# Side chains at the interface of a minibinder and 6-pyruvoyl tetrahydrobiopterin synthase

We start from a helical minibinder of 67 residues, modelled against the enzyme 6-pyruvoyl tetrahydrobiopterin synthase. All structures and binding effects here are computed, not measured.

Target: MGDPIVKITRIESFSAAHRLHSPFLSQEENQCTYGKCNNPNGHGHNYKVEVTVKGKVDPVTGMVMNITDLKKILQETVMELLDHKHLDNDVPYFKEIVSTTENLSVFIWHQLSHSLPAGTLHCVKIHETDKNVVEFFGEFN

Starting design: DRLERALELLREALKYAKPRYREEIREKIRELERLRAKGNLSRREQTRVVELYYAAAAFYANAMANQ

Backbone model:
């Protein structure tokens, strides 16, 4: 009945600095909650972001999405906004919202959603480190 | 209060947003205004306010990049 449904993933890397500091917590609460990550001088990560889109394989082209288009979208959104930036100082979103990897995934989701066809974005997965990984599927409780 | 903050962010974003985003921003403002006027929000409506707050912050960031 239908075409195969396939997920495709594009991976990009970027470097950014940040500080974990919540405007909703006192100074003492911030220090207790974030520990060394609350250092006012900040710290940085080499992030990897994996963007997964899901859709039908087009029977004429054989593609879910042209990967070149996905690459361009990632360059124009994620890379232009985040690479070599201080998240809290250079990205207005993170003046409102603490720059945890969880919240970074939500930010990237919204940026990609503006550029991708409706319903195609499946997952934003971020490697903060080799060991710390966050996934966001666009769900709110 | 995230509802009020979301309204502030969307109204500011509207000043600098590219034309193609303006109606979507206005729609979100209207939705937040309706929720504010209703009061006594259900759990689902409270979740929607949080979604709208995150969307508002994202629109705000995009709009500021146009300056």
């Amino acid at each position: 009945m239908g075409d195969p449904i396939v997920k495709i993933t594009r991976i990009e890397s970027f470097s950014a600095a940040h500080r974990l500091h919540s405007p909703f917590l006192s100074q003492e609460e911030n220090q207790c909650t974030y520990g060394k990550c609350n250092n006012p001088n900040g710290h940085g990560h080499n992030y990897k972001v994996e963007v997964t889109v899901k859709g039908k394989v087009d029977p004429v082209t054989g593609m879910v999405m042209n990967i070149t288009d996905l690459k361009k979208i990632l360059q124009e959104t994620v890379m232009e906004l985040l690479d070599h930036k201080h998240l809290d100082n250079d990205v207005p979103y993170f003046k409102e919202i603490v720059s945890t990897t969880e919240n970074l995934s939500v930010f990237i989701w919204h940026q990609l959603s503006h550029s991708l066809p409706a319903g195609t974005l499946h997952c934003v997965k971020i490697h903060e480190t080799d060991k710390n990984v966050v996934e966001f599927f666009g769900e709110f409780n | 209060d995230r509802l009020e903050r979301a309204l502030e962010l969307l109204r500011e974003a509207l000043k600098y947003a590219k034309p193609r985003y303006r109606e979507e921003i206005r729609e979100k403002i209207r939705e937040l205004e309706r929720l504010r006027a209703k009061g006594n929000l259900s759990r689902r409506e409270q979740t929607r306010v949080v979604e709208l707050y995150y969307a508002a912050a994202a629109f705000y960031a995009n709009a500021m990049a146009n300056q």

The binder's third helix makes most of the contacts. Its Thr47, Val50 and Glu51 gather around target Phe140, while Tyr54 lies against target Ile97, Val106 and Phe140. Further along, Ala57, Ala58 and Ala61 face target Tyr93, and Tyr60 and Met64 meet target Pro92. Helix 1 reaches target Glu96, and helix 2 touches target His114.

## 1. R5N and M64L

With R5N and M64L in place, the target is predicted to be engaged less well than by the starting design. Binder Arg5 forms a salt bridge with target Glu96 that neutral asparagine cannot keep, and leucine reshapes the side chain resting on target Pro92. The candidate has no reliable modelled position, and either substitution could be responsible.

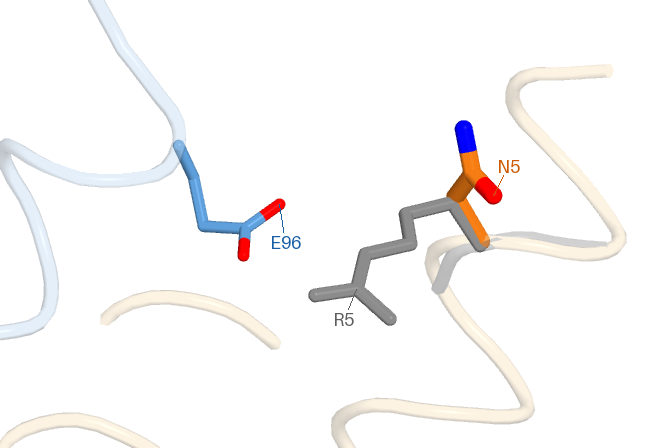
R5N near target Glu96, overlaid on the earlier pose, with the old side chain gray, the new one orange and target residues blue. Dashes in these pictures mark polar contacts in a single prediction; the text follows the consensus of the predictions, so the two can differ.

## 2. Y54F and M64E

The Y54F/M64E mutant is expected to bind less avidly than the starting design. Binder position 54 loses its hydroxyl, and a charge replaces the methionine against target Pro92. Glutamate plausibly suits that nonpolar ring poorly, but the new contacts are uncertain and the two effects cannot be separated.

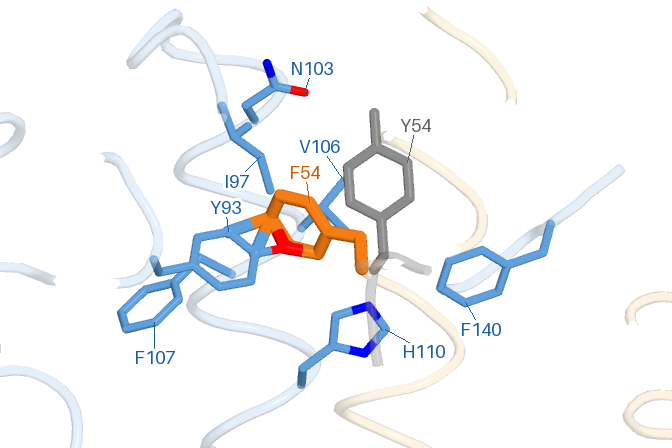
Y54F among target residues including Ile97, Val106 and Phe140.

## 3. A61L

A61L appears detrimental to predicted binding. Binder Ala61 tucks its methyl group against target Pro92, Tyr93 and Phe107. With leucine there, no convincing complex emerges, suggesting that this hydrophobic site has little spare room.

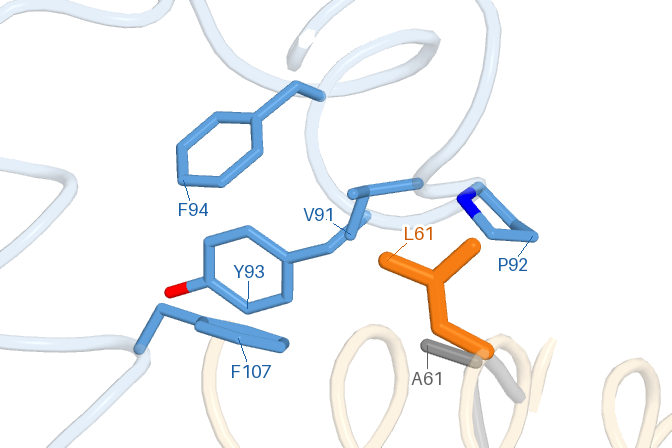
A61L overlaid on the earlier pose, near target Pro92, Tyr93 and Phe107.

## 4. L9E and R43H

L9E and R43H, when placed in the starting design, shift computed binding unfavorably. Binder Leu9, in helix 1, rests against target Glu96, whereas Arg43, in helix 3, only grazes target Asn141. Repulsion between two glutamates is a reasonable guess, though there is no dependable pose to check it against.

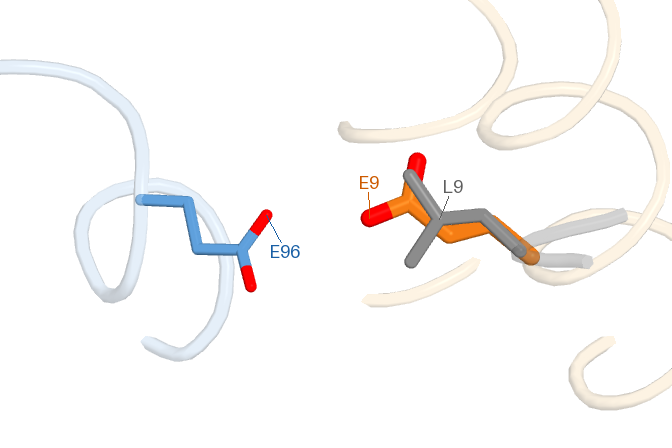
L9E beside target Glu96.

## 5. Y21S and A57F

With Y21S and A57F in place, predicted engagement is worse than for the starting design. Serine removes the helix 2 ring that lies on target His114, and phenylalanine adds bulk where binder Ala57 meets target Tyr93. Lost packing or crowding could each explain why the candidate cannot be placed with confidence.

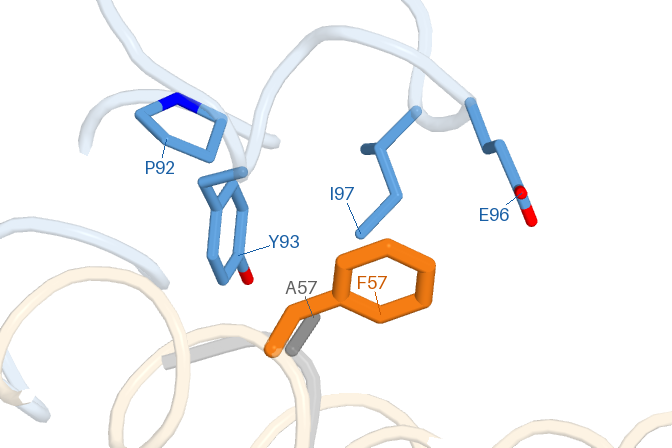
A57F near target Pro92, Tyr93, Glu96 and Ile97.

## 6. A55Q and A61M

The A55Q/A61M mutant is predicted to bind less avidly than the starting design, which remains the best design so far. Binder Ala55 only brushes target His110, while Ala61 sits against three target residues. The new arrangement is unresolved, but methionine may crowd position 61, as leucine seems to.

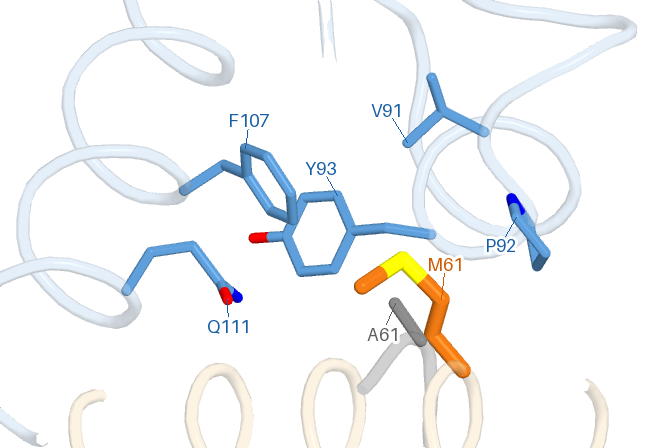
A61M near target Pro92, Tyr93 and Phe107.

## 7. E24Q and A55L

E24Q and A55L together appear strongly beneficial to predicted binding. In binder helix 2, Glu24 has no steady partner, but Gln24 hydrogen-bonds to the backbone of target His114. An amide can donate a hydrogen bond where a carboxylate cannot. Binder Leu55 also reaches far enough to press against target His110.

Elsewhere, binder Tyr21 gains a hydrogen bond to target Ser115, while Leu9 and Ala58 lose their packing against target Glu96 and His110, respectively. We cannot divide the credit, and both substitutions are carried forward.

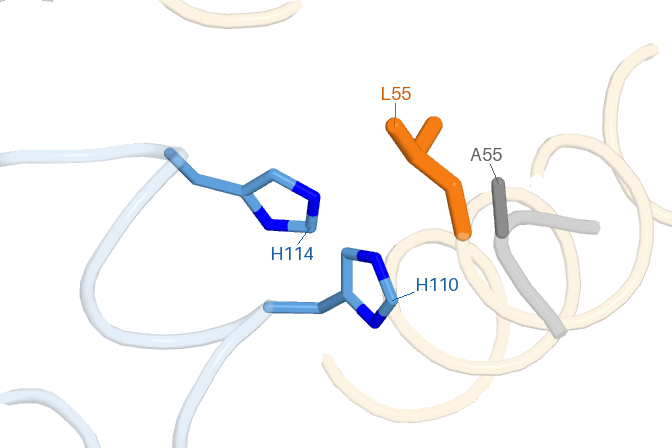
A55L beside target His110 and His114.

## 8. E51D

E51D, when placed in the best design so far, shifts predicted binding very unfavorably. Binder Glu51 lies against target Phe140, and aspartate yields no trustworthy pose. It keeps the charge but is one methylene shorter, so reach probably matters here.

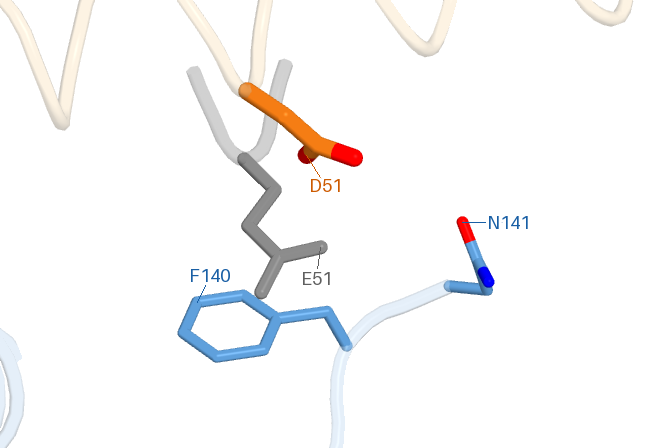
E51D near target Phe140 and Asn141.

## 9. E51F

With E51F in place, the target is predicted to be engaged far worse than by the best design so far. An aromatic ring might seem a natural partner for target Phe140, yet the modelled binder finds no clear position. The site may need glutamate's combination of a flexible stem and a charged tip.

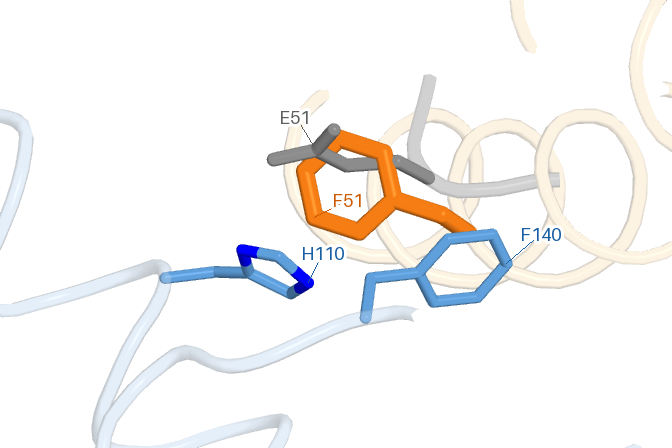
E51F near target His110 and Phe140.

## 10. Y53F and A65Y

The Y53F/A65Y mutant is expected to bind less avidly than the best design so far. Binder Phe53 still touches target Ile97 but lacks the hydroxyl with which Tyr53 now hydrogen-bonds to target Glu96. Near the end of helix 3, Ala65 scarcely reaches target Leu81, whereas Tyr65 packs against target Glu80 and Leu81 and hydrogen-bonds to the Glu80 backbone and Lys85.

Binder Leu9 regains target Glu96, and Ala61 trades target Phe107 for Pro92. However, binder Tyr21 and Gln24 both lose their hydrogen bonds to the target. Local gains may be outweighed by losses elsewhere.

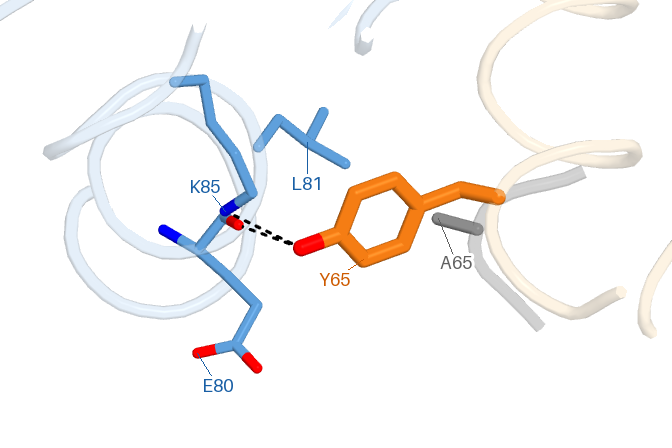
A65Y with target Glu80, Leu81 and Lys85.

## 11. A57I and F59L

A57I and F59L appear severely detrimental to predicted binding. A branched side chain replaces the methyl facing target Tyr93, and binder position 59 loses the flat ring lying on target His114. No reliable complex results. Crowding at position 57 would fit candidate 5 too, but both candidates also remove an aromatic partner of His114.

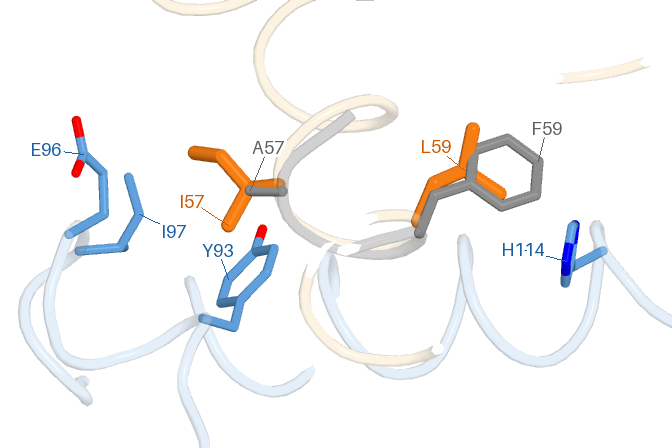
A57I and F59L with target Tyr93, Glu96, Ile97 and His114.

## 12. Y54L and N62Q

Y54L and N62Q, when placed in the best design so far, shift computed binding sharply for the worse. Leucine probably cannot span target Ile97, Val106 and Phe140 as binder Tyr54 does. Glutamine lengthens the side chain that hydrogen-bonds to target Gln111. Without a settled pose, either explanation remains open.

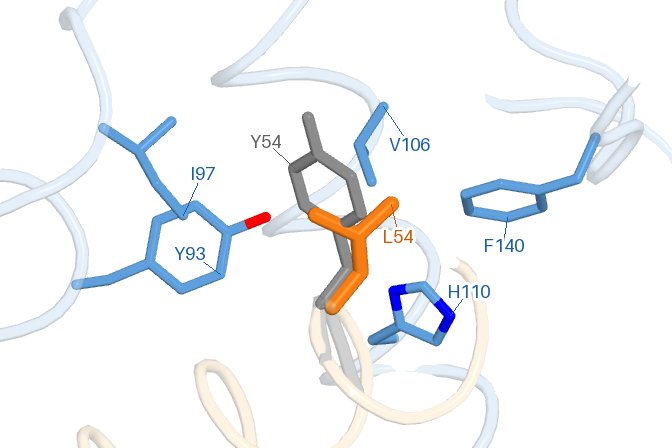
Y54L overlaid on the earlier pose, near target Ile97, Val106 and Phe140.

## 13. E51F and A58Q

With E51F and A58Q in place, predicted engagement is far worse than for the best design so far. Binder Ala58 touches target Tyr93, and its backbone hydrogen-bonds to target Gln111, so glutamine may not fit. The new contacts are unknown, however, and E51F alone already produces a large predicted loss.

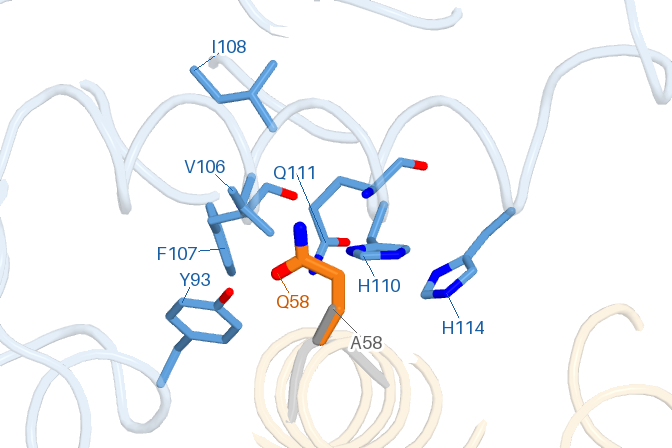
A58Q overlaid on the earlier pose, near target Tyr93, His110 and Gln111.

## 14. Y54Q and N62H

The Y54Q/N62H mutant is predicted to bind far less avidly than the best design so far. A polar amide replaces the binder ring covering target Ile97, Val106 and Phe140, and histidine may disturb the hydrogen bond to target Gln111. The placement is uncertain, but the result fits a preference for tyrosine at position 54.

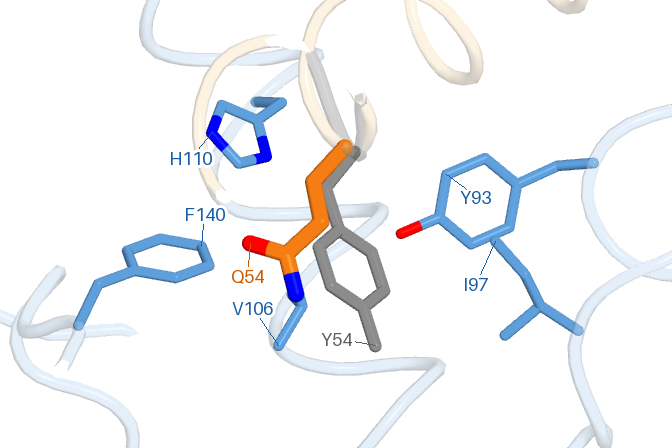
Y54Q overlaid on the earlier pose, near target Ile97, Val106 and Phe140.

## 15. Y60W and A61Y

Y60W and A61Y appear highly detrimental to computed binding. Both binder side chains grow, one facing target Pro92 and the other target Phe107, and no credible pose is found. Crowding at position 61 would agree with the leucine and methionine results, although tryptophan may contribute.

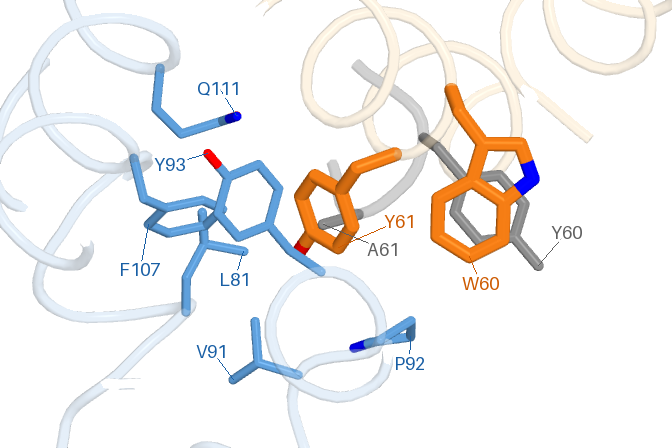
A61Y and Y60W near target Pro92, Tyr93 and Phe107.

## 16. L55A and N62S

L55A and N62S, when placed in the best design so far, shift predicted binding favorably. The restored binder Ala55 keeps the contact with target His110, and binder Ala58 regains its own. Ser62 gives up asparagine's hydrogen bond to target Gln111 and only skims that residue and Leu81.

Smaller side chains may let helix 3 settle more snugly. Leucine at position 55 is dispensable in this setting, which hints that Gln24 matters in candidate 7. Both substitutions are carried forward.

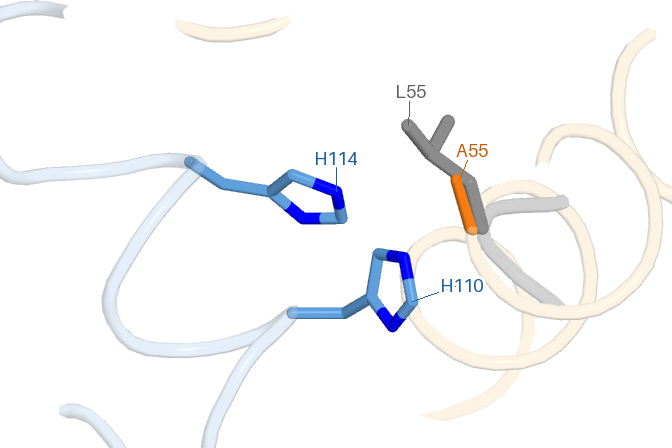
L55A beside target His110 and His114.

## 17. Y60R

With Y60R in place, the target is predicted to be engaged better than by the best design so far. Binder Arg60 keeps tyrosine's contact with target Pro92 and adds a salt bridge to target Glu96. Arginine offers both a nonpolar stem and a positive tip, and the added charge pair probably explains the gain. Y60R is kept.

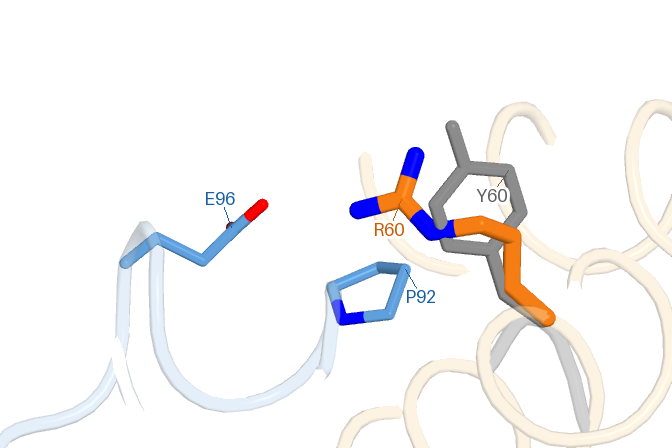
Y60R with target Pro92 and Glu96.

## 18. E51Q and F59Q

The E51Q/F59Q mutant is expected to bind far less avidly than the best design so far. Binder position 51 keeps its length beside target Phe140 but loses its charge, and position 59 loses its ring against target His114. The complex cannot be modelled confidently, and either loss could matter.

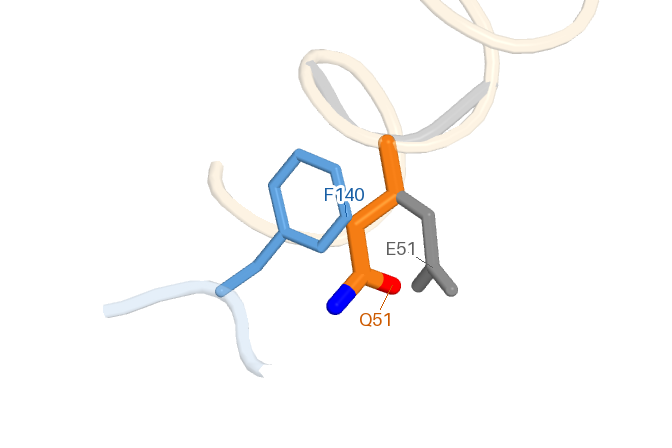
E51Q overlaid on the earlier pose, beside target Phe140.

## What this target wants from a binder

The best design overall is candidate 17. It differs from the start by E24Q, Y60R and N62S, has a confidently modelled interface, and is predicted to bind far better.

Final design: DRLERALELLREALKYAKPRYREQIREKIRELERLRAKGNLSRREQTRVVELYYAAAAFRASAMANQ

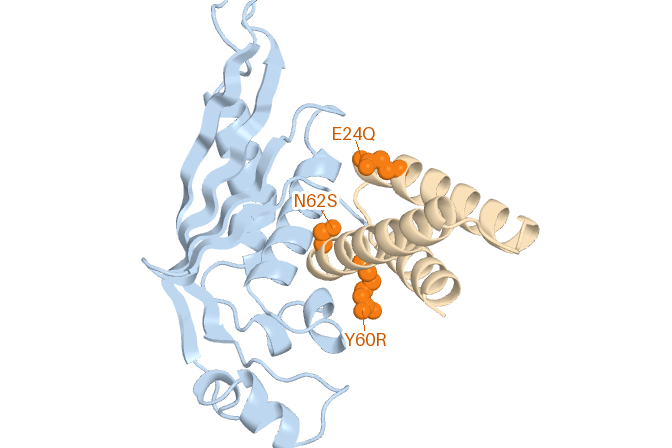
The final complex, with the target pale blue, the binder pale orange and the side chains that differ from the start as orange spheres.

The predictions favor a binder whose third helix carries the interface, with Glu51 against target Phe140 and small side chains at positions 57, 58 and 61 facing target Tyr93. They also favor keeping Tyr54 on the target's hydrophobic patch of Ile97, Val106 and Phe140, and Tyr21 and Phe59 on target His114. Single substitutions support the preferences at positions 51 and 61, while the others rest on paired changes.

Around this core, the predictions favor Arg5 and Arg60 paired with target Glu96, which also hydrogen-bonds to binder Tyr53, and a donor such as Gln24 for the backbone of target His114. Alanine at 55 and serine at 62 do well together. The changes to avoid, on this computed evidence, are adding bulk to the alanine face, replacing Glu51, stripping aromatic rings from the interface and, more tentatively, placing a negative charge beside target Glu96.